The target is a bacterial DUF5329 domain-containing protein.

Target sequence: MNPFLKLCLFLLLAGFGVQTQAATEVRNEARDIEALIQTVAHLQGATFLRNGSEYTAVKAAEHLRLKWKNAGSRVKTAEQFIDYCATRSSMSGETYRIRLVDGKTVDSAVFLRARLKELRGAPATARPATR

Starting minibinder sequence: DETLFKVGDIVTDYEPDPGAGVSPKTRERIYRKFLRRLERAAKKLPKKEAKKVEKTIEKLKNPNLTPEERLKLLKKIHKQFKKVLSQ

Predicted complex (target, then binder):
């Protein structure tokens, strides 16, 4: 057994890799989902369009949390969260949309996928590295 | 599994005090689509449980319900599905 393999077995209990360990970013799906909901909550001045009604950012974030809670184990990734919770109303069949402060209207799913890509491209200090 | 998720998603989309921009006609159209989706979901339950859910859905057709009464009935429907489908 080579020394690297032996050391990996010991460090599985400690959660640390050693010689070939690049700083690997552990993708935390729940943290990413939380960040998406917080992005919605902090879109001051944006209007959230759902089922023919307009909602504040705070109300839209609350709605996303309820959808996430209802989806339970069906949502394993942030991509699934967007698909199942943030794309389309099961009540009306209509897509969720956001009217931004500049008046531009976008699908909520498109907006959140772009945000997710930003989160996953963020500097390493924004996410814990496994050590 | 899919059915329970869909029912919960439908119930989660209901707003008893909808925001600005809701017309009575738009609200009525969305509510009719909503009842049809619940009825379709109920038919996927075993016959005895489907009848219980359909009886609750019939109460939702009462035009004199307050938004709070509707929400209570919707939560009851979600519980009825959960009791049968979360095994």
């Amino acid at each position: 057994m080579n020394p690297f393999l032996k050391l990996c077995l010991f460090l599985l209990l400690a959660g640390f890799g050693v010689q070939t360990q690049a700083a690997t970013e552990v993708r935390n799906e729940a943290r990413d989902i939380e960040a998406l909901i917080q992005t919605v909550a902090h879109l001051q001045g944006a209007t959230f369009l759902r089922n023919g009604s307009e909602y504040t950012a705070v109300k839209a974030a609350e709605h996303l949390r309820l959808k996430w809670k209802n989806a339970g184990s069906r949502v394993k990734t942030a991509e699934q969260f967007i698909d199942y919770c943030a794309t389309r109303s099961s009540m009306s069949g209509e897509t969720y949309r956001i009217r931004l402060v500049d008046g531009k209207t976008v699908d909520s799913a498109v907006f959140l996928r772009a945000r997710l890509k930003e989160l996953r491209g963020a500097p390493a200090t924004a996410r814990p590295a496994t050590r | 599994d899919e059915t329970l998720f869909k029912v919960g998603d439908i119930v989660t989309d209901y707003e008893p005090d909808p925001g600005a921009g809701v017309s009575p006609k738009t609200r009525e159209r969305i509510y009719r689509k909503f009842l049809r989706r619940l009825e379709r979901a109920a038919k996927k339950l075993p016959k005895k449980e489907a009848k219980k859910v359909e009886k609750t859905i019939e109460k939702l057709k009462n035009p004199n319900l307050t938004p709070e009464e509707r929400l209570k009935l919707l939560k009851k429907i979600h519980k009825q599905f959960k009791k049968v489908l979360s095994q």

All structures and effects on binding are computed predictions, plausible but not measured.

## Trial 1: D9Y and F34M

In the binder's first helix, D9 forms a salt bridge with target K67 and a hydrogen bond with S90. In its second helix, F34 rests against target M91. With D9Y and F34M, the binder ends up with far better predicted binding, and this variant becomes the current lead.

Y9 hydrogen-bonds to the target backbone at K67 and Y84 and reaches N70 and A71, while M34 adds a backbone hydrogen bond with M91. Binder E15 and K33 gain salt bridges with target R50 and E94, respectively. The whole interface may seat better, though neither substitution can be credited alone.

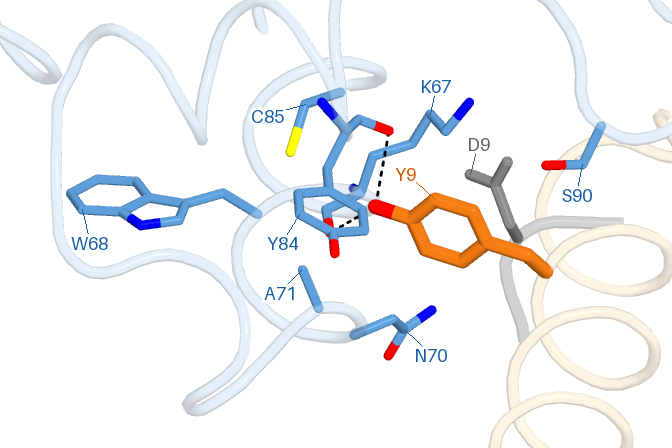
D9Y near target K67, N70, Y84 and S90, with the old side chain gray, the new one orange and target residues blue. The close-ups each come from a single predicted structure, whose polar contacts are dashed; the text goes by what most predictions agree on, which may be fewer bonds.

## Trial 2: E15K

E15K reverses the charge of a binder loop residue that pairs with target R50 and hydrogen-bonds to Y55. It renders the binder far less potent in predicted binding. No reliable bound arrangement emerges, probably because lysine turns attraction to R50 into repulsion.

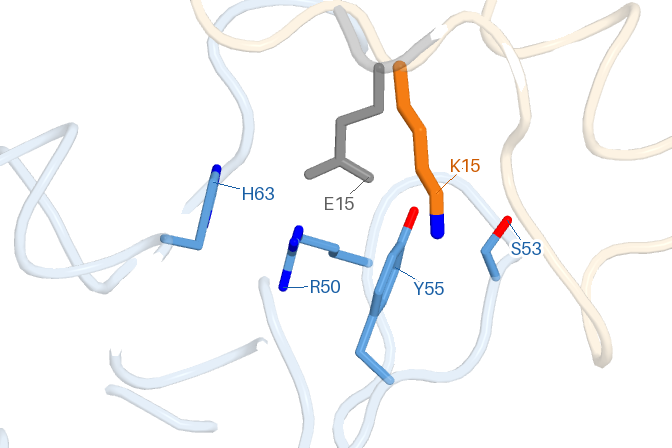
E15K laid onto the earlier pose, beside target R50 and Y55.

## Trial 3: F5W, Y9W and R37E

Binder F5 lies against target A71, R74 and Y84, Y9 bonds to the target backbone nearby, and R37 in the second helix touches target S92. Looking at F5W, Y9W and R37E together, the predicted verdict is unfavorable.

W5 keeps the same partners, but W9 shifts toward target R88 and S89, losing the Y84 bond, and E37 finds no stable contact. Crowding by the tryptophans or the charge reversal could be responsible.

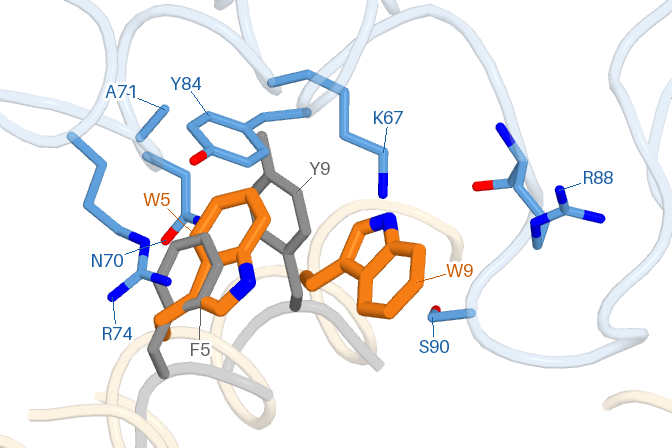
Y9W and F5W among target K67, R74, Y84 and R88.

## Trial 4: V22L and K33R

Binder loop residue V22 touches target G52 and S53, while K33 in the second helix touches target S92 and pairs with E94. The V22L and K33R variant is predicted to bind far worse.

It cannot be placed reliably, so contacts offer no explanation. Both substitutions keep their chemical class but add size, which one or both sites may not tolerate.

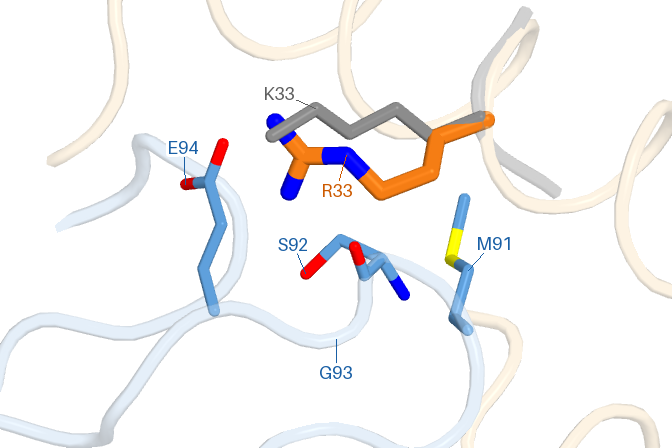
K33R laid onto the earlier pose, near target S92 and E94.

## Trial 5: E2Y, D13N and R37N

In the binder's first helix, E2 pairs with target R74, and D13 pairs with target K67 while hydrogen-bonding to H63, Y96 and the S90 backbone. Binder R37 touches target S92. After E2Y, D13N and R37N, predicted binding ends up far worse.

The complex has no dependable geometry. Losing the well-connected charge of D13 is a likely cause, but it is not isolated here.

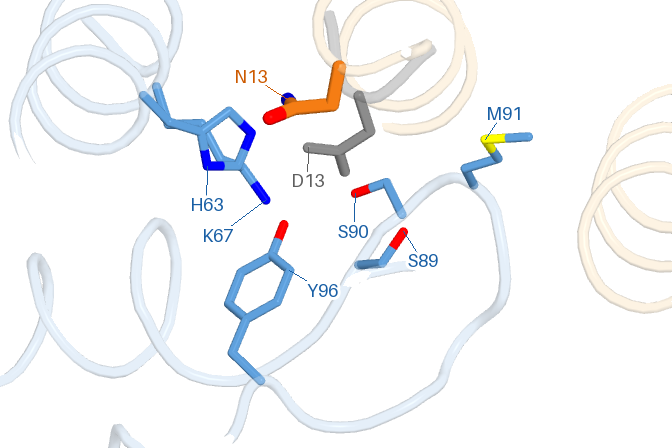
D13N laid onto the earlier pose, among target H63, K67 and Y96.

## Trial 6: T26Y

T26Y enlarges a residue of the binder's second helix that touches target G52. It renders the binder less potent in modelled binding.

Y26 keeps that contact and hydrogen-bonds to target E94, but binder R29 loses its salt bridge to E94. Exchanging a charge pair for a neutral hydrogen bond may be a poor trade.

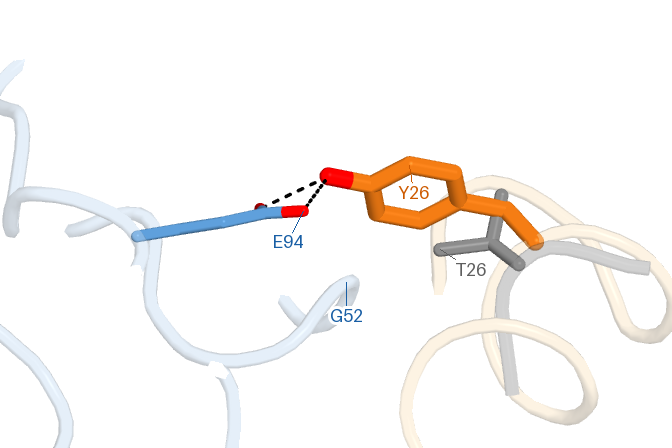
T26Y beside target G52 and E94.

## Trial 7: D1E, G21H and R37N

The backbone of binder D1 bonds to target R74, loop residue G21 grazes target G52, and R37 meets target S92. For D1E, G21H and R37N, the computed verdict is strongly unfavorable.

No trustworthy placement remains. The loop may need glycine's flexibility, although R37N, shared with trial 5, is also suspect.

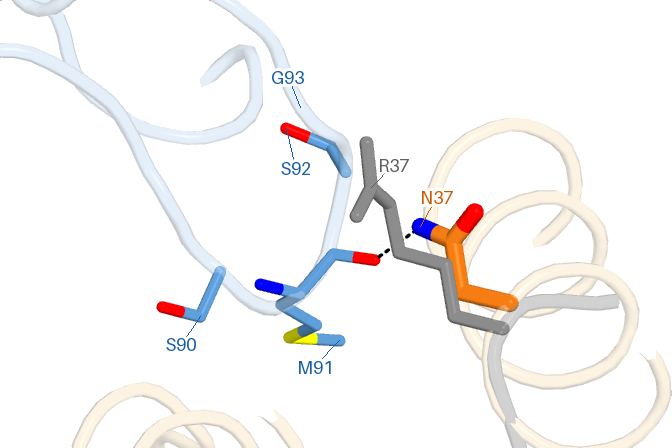
R37N near target S90, M91 and S92.

## Trial 8: E15Q

E15Q removes the binder's charge opposite target R50 and Y55 while keeping a similar shape. The variant is expected to bind worse.

Q15 still leans on Y55 but loses the hydrogen bond to it and the R50 salt bridge. Binder M34 also loses its backbone bond to target M91. Alongside the larger drop with lysine, this suggests that the negative charge itself matters.

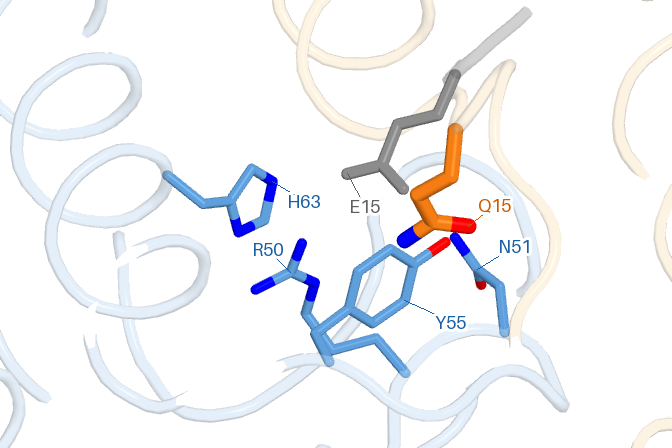
E15Q beside target R50 and Y55.

## Trial 9: E15P, V22A and M34F

Binder E15 engages target R50 and Y55, V22 meets target G52 and S53, and M34 holds target M91. With E15P, V22A and M34F, the binder ends up with far worse predicted binding.

Its position on the target becomes uncertain. Proline removes the acid and constrains the loop, a plausible cause, though the other substitutions may contribute.

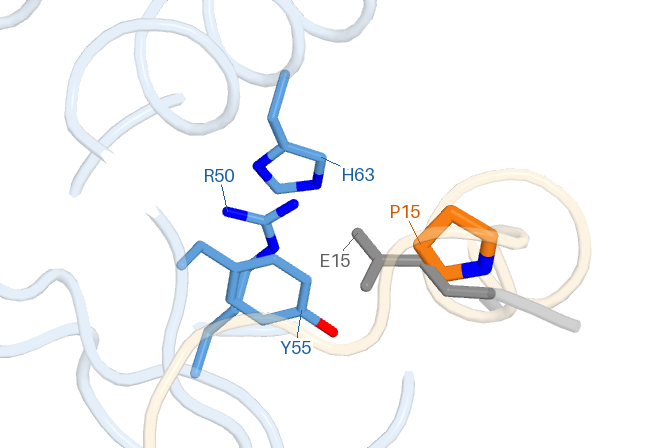
E15P laid onto the earlier pose, near target R50, Y55 and H63.

## Trial 10: D13T, P18A and R37Q

Binder D13 links target H63, K67 and Y96, loop residue P18 brushes target S53 and Y55, and R37 touches target S92. Together, D13T, P18A and R37Q are predicted to render the binder far less potent.

No convincing complex results. Threonine is uncharged and probably too short to reproduce aspartate's network, but its share of the loss is unknown.

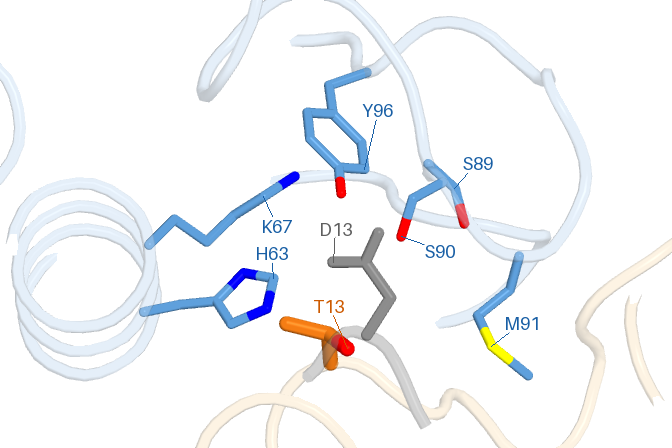
D13T among target H63, K67, S90 and Y96.

## Trial 11: Y9Q

Binder Y9 spans target K67, N70, A71 and S90 and bonds to the K67 and Y84 backbones. Looking at Y9Q, the predicted verdict is favorable, and the variant becomes the current lead.

Q9 hydrogen-bonds to both the backbone and side chain of K67, and binder T12 trades its bond with target N70 for contact with K67. A slim, neutral amide seems to suit this polar site better than a ring.

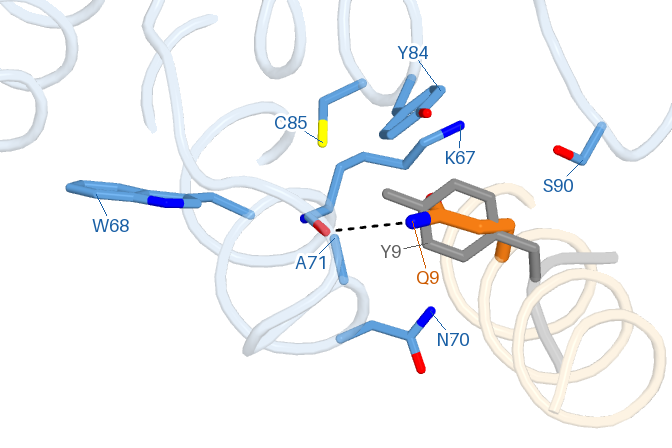
Y9Q near target K67, N70 and Y84.

## Trial 12: D13E and K33I

Binder D13 and K33 form salt bridges with target K67 and E94, respectively. The D13E and K33I variant is predicted to bind about equally, and is not kept.

E13 retains the K67 bridge and its bonds to target Y96 and S90, but loses H63. I33 gives up E94, while binder R37 gains a bond to the target's M91 backbone. Keeping an acid at position 13 may be sufficient, though opposing effects could be cancelling.

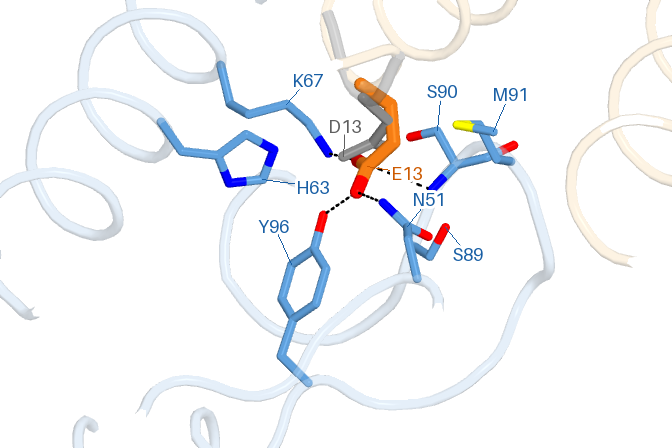
D13E among target N51, H63, K67 and Y96.

## Trial 13: I30A

I30A trims a side chain of the binder's second helix that lies against target N51, M91 and S92. It leaves the binder neither more nor less potent in prediction, so the current lead stays.

A30 touches only N51, but binder S23 and T26 gain contacts with target G52, which may compensate.

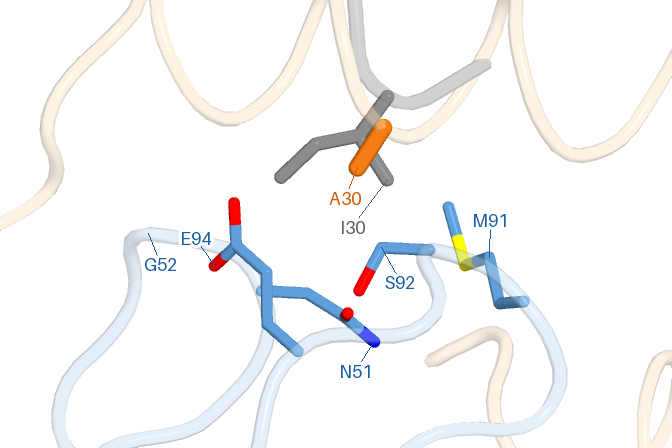
I30A near target N51, G52, M91 and S92.

## Trial 14: V22T

V22T puts a hydroxyl where the binder's valine meets target G52 and S53. The computed verdict is neutral, and valine stays.

T22 hydrogen-bonds to S53, apparently an even exchange for the lost packing.

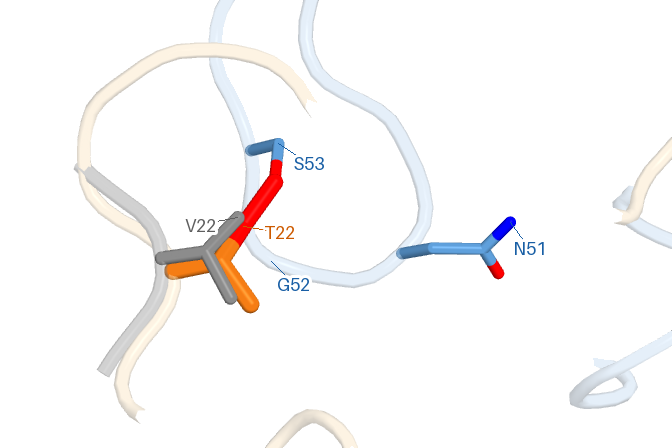
V22T beside target G52 and S53.

## Trial 15: I10M and R37L

I10 in the binder's first helix rests on target S90, while R37 now only skims the target loop from S90 to G93. With I10M and R37L, predicted binding ends up worse.

M10 keeps the S90 contact and L37 stays peripheral, so local contacts explain little. The cost may be indirect, as binder K33 loses its bridge to target E94 and binder D13 loses contact with target S89.

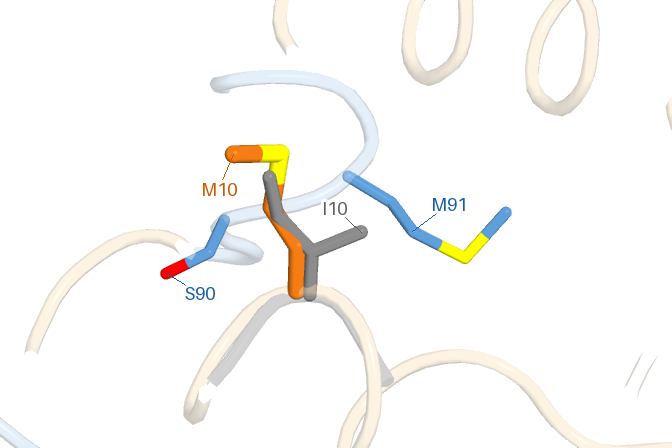
I10M beside target S90 and M91.

## Trial 16: T12V, A20T and V22A

T12 in the binder's first helix lies against target L66 and K67. In the binder's loop, A20 shares a backbone hydrogen bond with target E54, and V22 touches target G52 and S53. The T12V, A20T and V22A variant is predicted to bind better and becomes the current lead.

V12 and T20 preserve those contacts, A22 keeps S53, and binder E15 gains a hydrogen bond to target Y55. Valine may better match L66 and the nonpolar stem of K67, but no substitution here is tested alone.

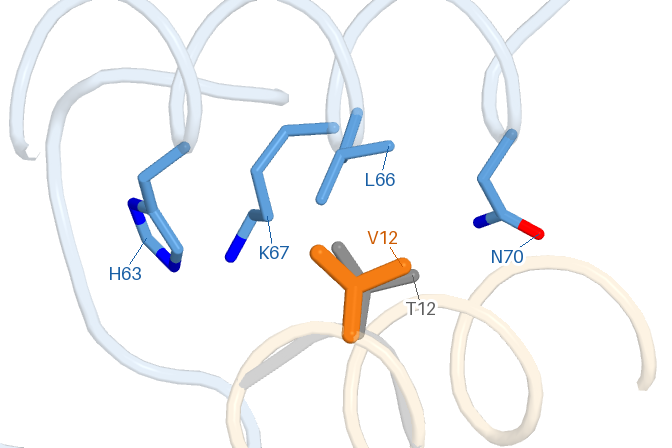
T12V beside target L66 and K67.

## The final design and what the target favors

The trial 16 variant is the best overall, with far better predicted binding than the start. It carries D9Q, T12V, A20T, V22A and F34M.

Final sequence: DETLFKVGQIVVDYEPDPGTGASPKTRERIYRKMLRRLERAAKKLPKKEAKKVEKTIEKLKNPNLTPEERLKLLKKIHKQFKKVLSQ

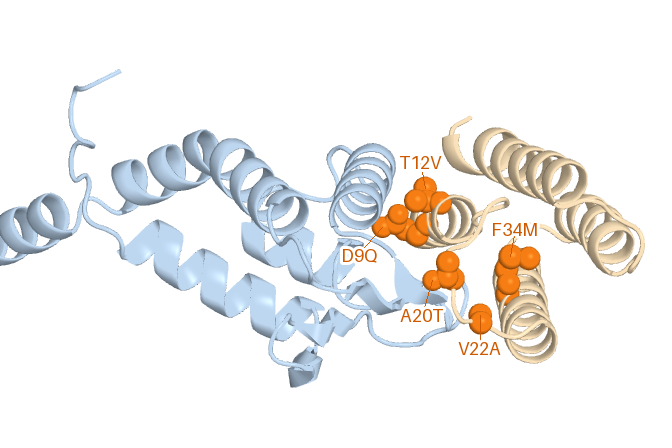
The final complex, with the target pale blue, the binder pale orange and side chains that differ from the start as orange spheres.

The predictions favor an acid at binder position 15, facing target R50 and Y55. They also point to one at 13, facing target H63, K67 and Y96, although that evidence comes from combined substitutions. Along the first helix, glutamine is preferred to tyrosine at 9, and the best design sets nonpolar F5, I10 and V12 against target Y84, S90 and L66, respectively. Its loop bonds to target E54 through the backbone at 20 and keeps a small residue at 22. Its second helix places M34 against target M91 and K33 opposite target E94.

Alanine at binder position 30 and threonine at 22 appear tolerated. The predictions argue against neutralizing or reversing the charge at 15 and against tyrosine at 26. Less certainly, they discourage uncharged residues at 13, tryptophans at 5 and 9, and extra bulk at 21 and 22. Every variant replacing binder R37 also fares worse in prediction, always alongside other substitutions, so arginine remains the cautious choice there.